An acidic surface with aromatic and aliphatic side chains set among its carboxylates poses a chemical problem: a binder has to cover the oily groups while paying for any water it strips from their charged neighbours. The DUF2750 domain-containing protein from Exiguobacterium presents such a site, built from helix, strand and loop residues.

The target sequence is: MFGLSAETDNGWAYAPSIIETTDVLLFFSTPEGALACKAEEWEDYHLIELPLDLFVAGWLPNMADDGLLCGLDWSSDLKGMEYDPETVLETIEEAN

The starting design, an 84-residue minibinder, is: HRYNRRHYVIIVYDGDRVRLIINANITELDDGDYFVLFIVYEVDEEIKRYRLREVFDYIARSEEEAYEKLEEVAREYNGKIRER

Folding the sequences together gives this model.
Amino acid sequence: MFGLSAETDNGWAYAPSIIETTDVLLFFSTPEGALACKAEEWEDYHLIELPLDLFVAGWLPNMADDGLLCGLDWSSDLKGMEYDPETVLETIEEAN
Amino acid sequence: HRYNRRHYVIIVYDGDRVRLIINANITELDDGDYFVLFIVYEVDEEIKRYRLREVFDYIARSEEEAYEKLEEVAREYNGKIRER
Repeated sequence: MFGLSAETDNGWAYAPSIIETTDVLLFFSTPEGALACKAEEWEDYHLIELPLDLFVAGWLPNMADDGLLCGLDWSSDLKGMEYDPETVLETIEEAN
Repeated sequence: HRYNRRHYVIIVYDGDRVRLIINANITELDDGDYFVLFIVYEVDEEIKRYRLREVFDYIARSEEEAYEKLEEVAREYNGKIRER
């Protein structure tokens, strides 16, 4: 998995949810998809690879505990589906 | 696979009010490393809600290093650590 992170703040890119009163953390299956979103407020963010192990073991469970949503492969205009981290976790575990 | 996770919170005050709440989650990985995820919320007293401010992680080579990172983050924000 890939994403954008602020170098100075070590902060992962996120956007407000359009369907819930929470935020959506953004993740990408390709580096090209992540870099396509590197504009405006995220211009100074850098590409970072997130190992699938850390995504499954660390990120998704902790996001679920906090009620954060998962945005997968959003388009460069920052549009895409918002997923429950538990659903993403189940999908990944079933594929393996 | 089930992972052992420990939950801490760093509470950052501005005078008597809470300014930030940082959830710090330590996960023991299969290879013996420790994954730490920090989720920083700003407390908005006017609407009585938390607003997400930052999410970042750290990979520690030992449990001791994970706790040292937790203390370092608490120090950077001038916060107090509590077990959740």

All structures here are computed, and each outcome reflects a prediction about the interface, not a measured affinity. Every mutation is in the binder, and each design is made from and compared with the current lead, the best design so far.

What does R49E do, reversing the charge of a fourth-strand arginine that only grazes the target's Thr21? The design ranks far worse than the start, which remains the current lead. No reliable binding arrangement emerges, and so faint a contact hardly explains the drop. Repulsion between the new glutamate and the acidic target is a plausible cause.

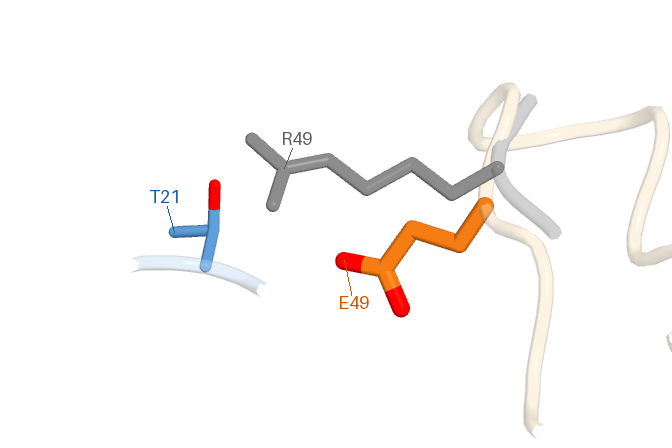
R49E is overlaid on the earlier pose near target Thr21, with the old side chain gray, the new one orange and the target blue. In every panel, a dashed line is a polar contact in that particular model; the discussion ignores those that don't recur across predictions.

What happens with H1S/E76K, which changes a terminal histidine and a helix glutamate, neither in steady contact with the target? The design ranks better and becomes the current lead, carrying both mutations forward. Ser1 has no lasting contact either, while Lys76 brushes the target's Asp9. Trading an acid for a base may suit this negative surface, though the two mutations cannot be credited separately.

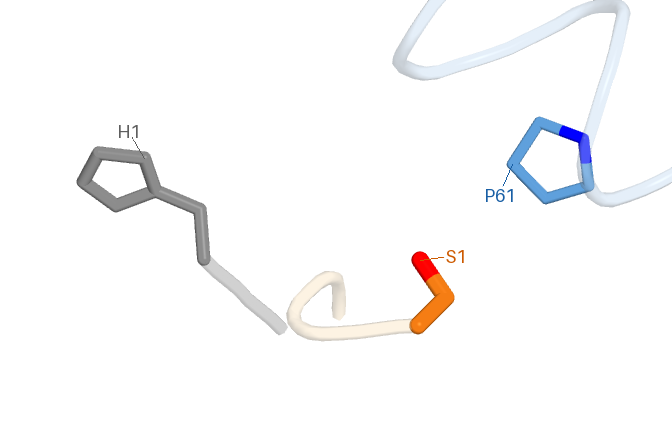
H1S is shown with target Pro61, the old binder laid onto the new pose.

How does I39R/V55D fare? Ile39, on the third strand, rests against target Asp66 and Leu68, while Val55, on the fourth, pairs its backbone with target Trp12 and contacts target Leu25 and Trp59. Predicted binding is far weaker, and both mutations are dropped. The binder cannot be placed with confidence. Putting charges into two nonpolar contacts is probably costly, but either change could dominate.

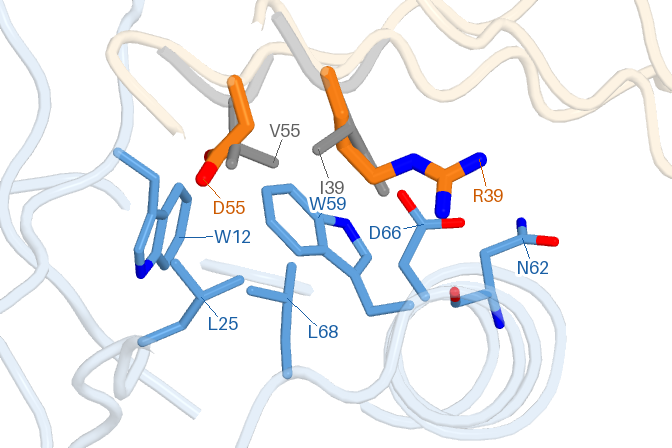
I39R/V55D is overlaid on the earlier pose among target Trp12, Leu25, Trp59, Asp66 and Leu68.

What follows from D57G/R84Y, given that Asp57 both hydrogen-bonds to and lies against target Trp59, and Arg84 just reaches target Asp66? The design scores below the current lead and is set aside. Neither new residue holds a target contact, although the binder's Phe56 now meets target Asp9. Uncovering the tryptophan, loosening the strand with glycine or removing a positive charge could each contribute.

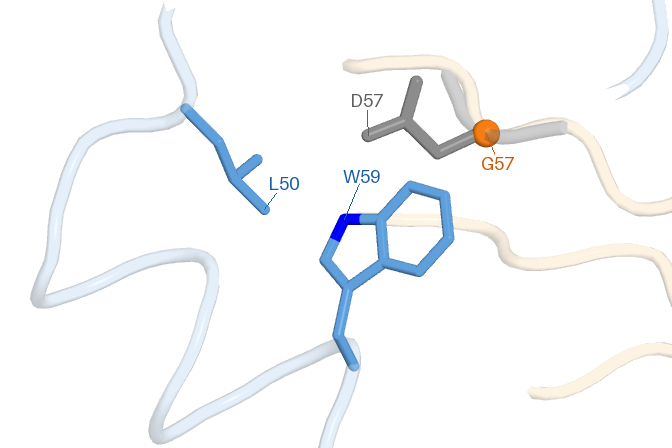
D57G is shown with target Leu50 and Trp59.

What does L52Y change, where a fourth-strand leucine lies against target Tyr14 and Asp23 and makes a backbone hydrogen bond to that tyrosine? Computed binding goes down, so leucine stays. Tyr52 touches more of the target, adding Trp12 and Leu25, and forms hydrogen bonds with Trp12 and Asp23. However, the backbone bonds from binder Arg53 to target Tyr14 and from binder Val55 to target Trp12 disappear. The larger ring seems to disturb the strand's alignment, at a cost that its new contacts do not repay.

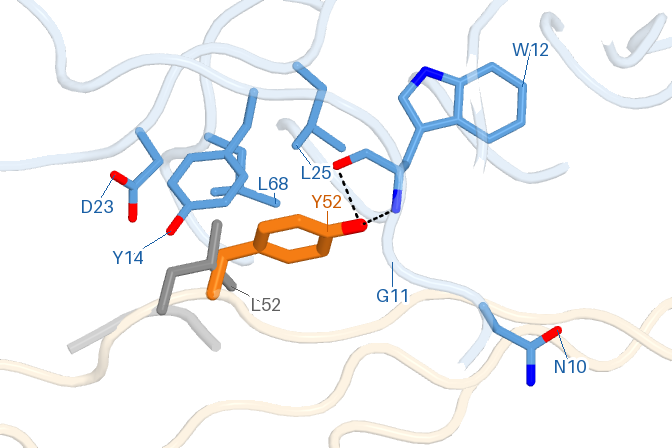
L52Y is shown among target residues including Trp12, Tyr14, Asp23 and Leu25.

Does Y3V matter, replacing a loop tyrosine that leans on target Ala57? The design ranks about the same, and the current lead is unchanged. Val3 makes no steady contact, and target Asn62 exchanges a hydrogen bond with binder Arg5 for one with binder Asn25. The tyrosine's contact appears to contribute little.

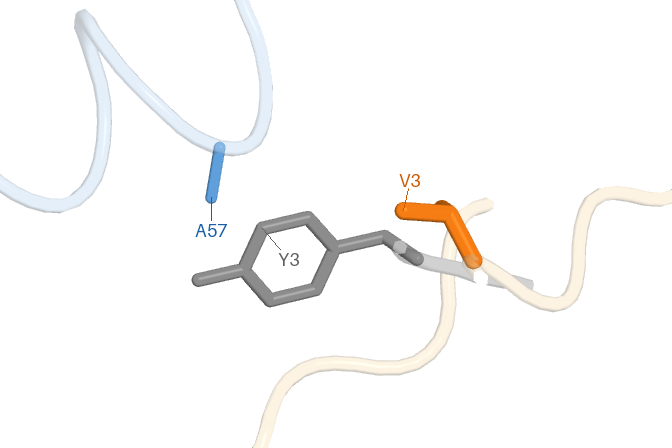
Y3V is shown beside target Ala57.

What is the effect of V55K, at the valine that bonds to the backbone of target Trp12 and nestles against target Leu25 and Trp59? It is expected to hurt greatly and is not kept. The prediction settles on no dependable complex. Lysine is long and charged, and probably fits poorly in this nonpolar spot despite the target's overall negative charge. That reading also fits the earlier design with aspartate here.

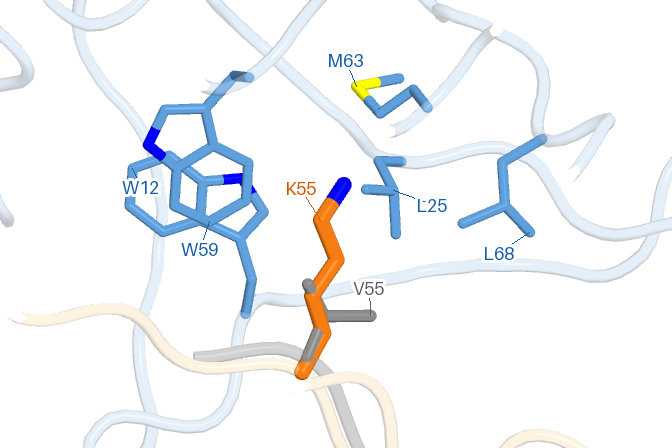
V55K is overlaid on the earlier pose with target Trp12, Leu25, Trp59, Met63 and Leu68.

How does F35E/R84E compare? Phe35, on the third strand, covers target Leu54, Gly58 and Trp59, while Arg84 skims target Asp66. The design scores far below the current lead and is discarded. The binder adopts a different pose, with its Glu35 near the like-charged target Glu49. Loss of the aromatic contact and the added negative charge are both likely causes, and this pair cannot separate them.

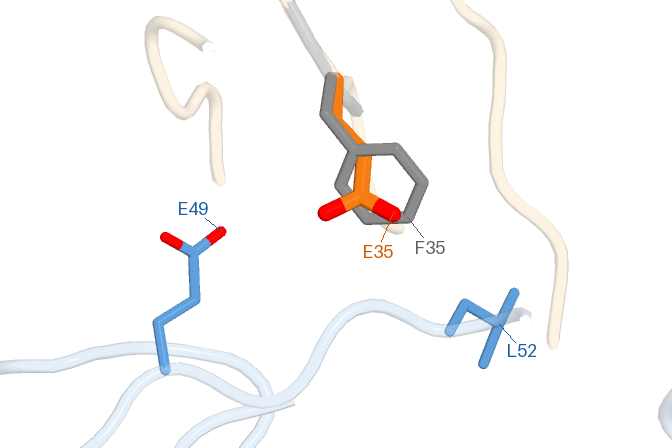
F35E is shown with target Glu49 and Leu52, the old binder laid onto the new pose.

What comes of N25Q/L52A, which lengthens a second-strand asparagine touching target Asn62 and shortens the leucine touching target Tyr14 and Asp23? Computed binding goes down sharply, and neither mutation is retained. There is no trustworthy pose from which to read new contacts. Alanine may leave too little side chain where tyrosine supplies too much, but the glutamine could also be responsible.

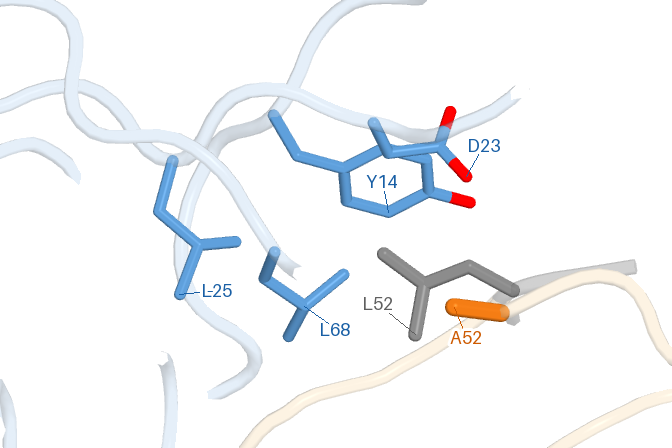
L52A is overlaid on the earlier pose with target Tyr14, Asp23, Leu25 and Leu68.

What does F35Y do, adding a hydroxyl to the ring that covers target Leu54, Gly58 and Trp59? Predicted binding is weaker, so phenylalanine remains. Tyr35 keeps those contacts and hydrogen-bonds to Trp59, but binder Asp57 loses its own bond to that tryptophan. Binder Arg53 also loses its backbone bond to target Tyr14, and binder Ile39 its contact with target Asp66. Making room for the hydroxyl may shift the wider interface.

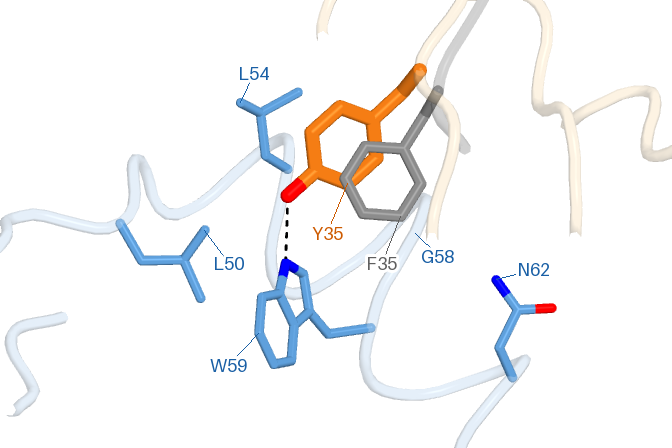
F35Y is shown with target Leu50, Leu54, Gly58, Trp59 and Asn62.

How does the interface respond to R5L, where a first-strand arginine forms a salt bridge with target Asp65 and a hydrogen bond with target Asn62? The design ranks far worse, and arginine is kept. The binder's placement becomes uncertain. Leucine can make neither polar interaction and also removes a positive charge, which likely accounts for the loss.

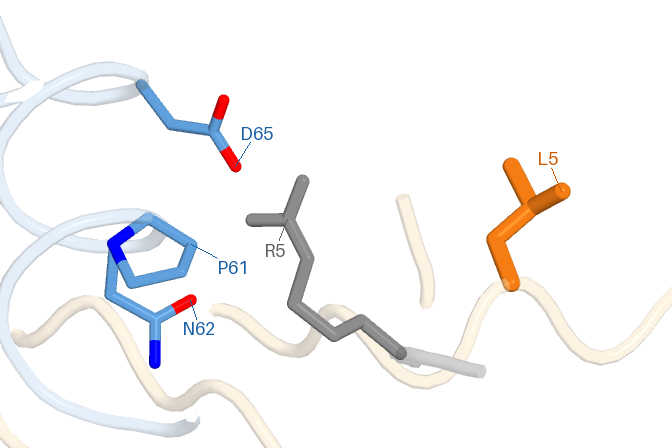
R5L is overlaid on the earlier pose with target Pro61, Asn62 and Asp65.

What about D57P, at the fourth-strand aspartate that touches and hydrogen-bonds to target Trp59? This mutation is expected to help, and it joins the current lead. Pro57 lies against the tryptophan without the hydrogen bond, so that bond appears dispensable. Proline probably supplies a nonpolar surface and a restrained backbone while removing an acid. Glycine removes the acid too but offers neither benefit, which may help explain the earlier result.

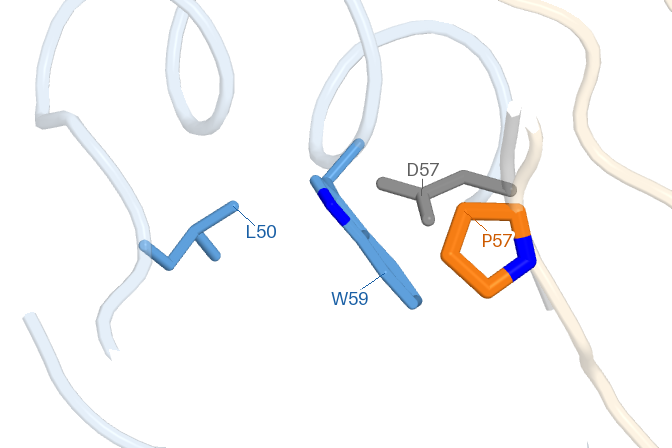
D57P is shown with target Leu50 and Trp59.

Where does E54K rank? This fourth-strand glutamate touches target Gly11 in the current lead and sits near target Asp9 in the starting design. The new design scores above the current lead and replaces it. Lys54 lies against Asp9 and forms a salt bridge with it, so the gain likely comes from turning a repulsion into an attraction.

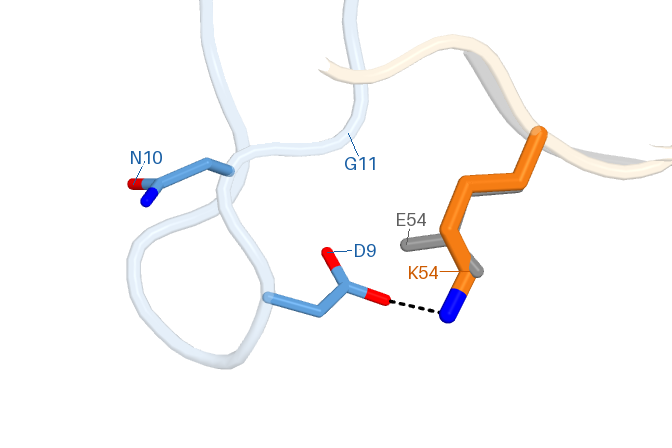
E54K is shown with target Asp9, Asn10 and Gly11.

Does I59M make a difference, swapping the branched isoleucine that meets target Leu54 for a more flexible chain? Computed binding is essentially level, and isoleucine stays. Met59 meets the same leucine. Elsewhere, binder Arg5 gains a hydrogen bond to target Asn62, and binder Val55 loses contact with target Trp59. Either nonpolar side chain seems adequate here.

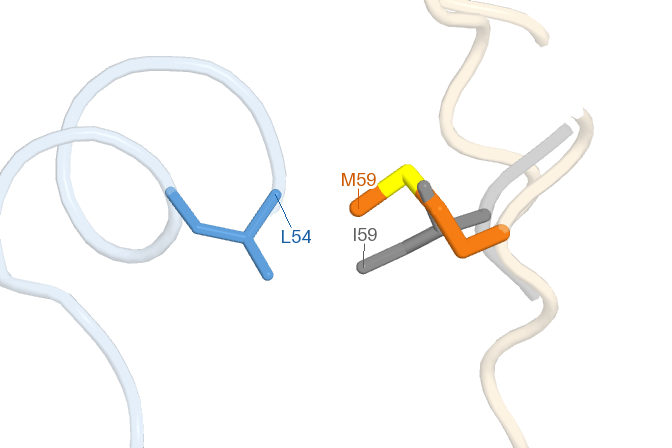
I59M is shown beside target Leu54.

What results from V36I/R53K, where Val36 has no steady target contact and Arg53 bonds through its backbone to target Tyr14? The design ranks alongside the current lead and is not adopted. Ile36 remains out of contact and Lys53 keeps the backbone bond, though binder Val55 no longer touches target Trp59. Preserving both the backbone interaction and the positive charge probably explains the tolerance.

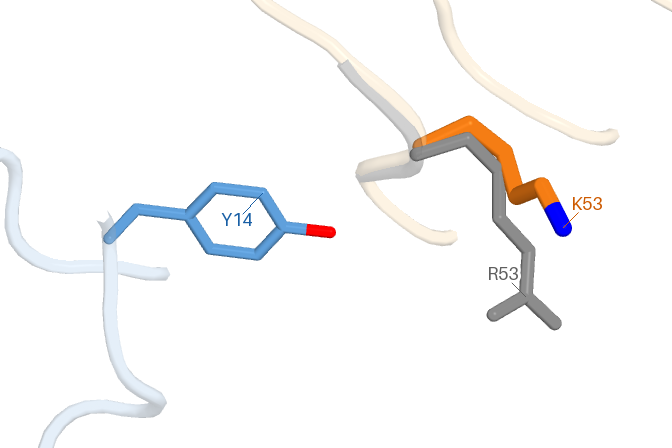
R53K is shown beside target Tyr14.

How does Y50R/Y67D perform, replacing a fourth-strand tyrosine and a helix tyrosine that both lack lasting target contacts? Predicted binding is about the same, so the current lead stands. Arg50 only grazes target Asp66, and Asp67 makes no steady contact. Both positions seem peripheral, and the new charges leave the net charge unchanged.

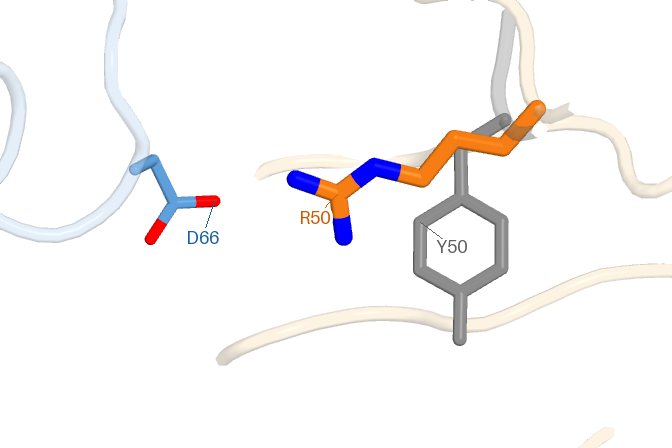
Y50R is shown beside target Asp66.

The best design overall carries H1S/E54K/D57P/E76K. It ranks far better than the start, and its interface is predicted with confidence.

Its sequence is: SRYNRRHYVIIVYDGDRVRLIINANITELDDGDYFVLFIVYEVDEEIKRYRLRKVFPYIARSEEEAYEKLEEVARKYNGKIRER

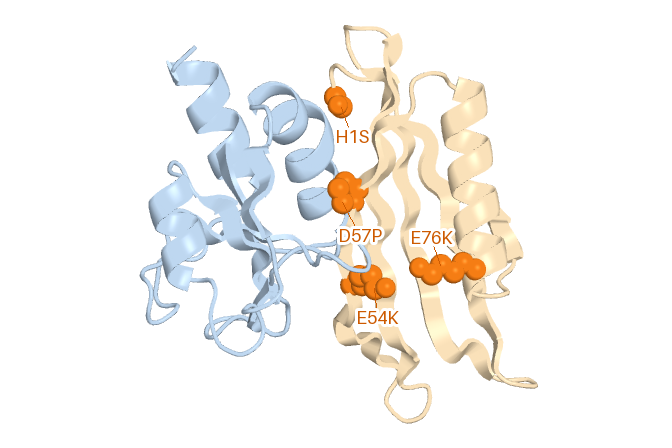
The whole final complex shows the target in pale blue, the binder in pale orange and the side chains that differ from the start as orange spheres.

The predictions favor a binder whose fourth strand keeps its backbone bonds, from Leu52 and Arg53 to target Tyr14 and from Val55 to target Trp12. Around these, they favor nonpolar side chains of fitting size: leucine at binder position 52, valine at 55, and phenylalanine at 35 and proline at 57 against target Trp59. Position 53 accepts arginine or lysine, and position 59 isoleucine or methionine. The binder's Leu37 and Ile39 extend the nonpolar face, while its Asn23, Asn25 and Tyr41 hydrogen-bond to target Asn62 or Asp66, though none of these is tested alone.

The predictions also favor basic side chains within reach of target acids, with binder Arg5 facing Asp65 and binder Lys54 facing Asp9, and they prefer arginine to glutamate at binder position 49. They disfavor a charge at position 55, a hydroxyl on the ring at 35 and, more tentatively, a more negative binder overall. Extra contacts that come at the expense of the strand's backbone bonds are expected to hurt.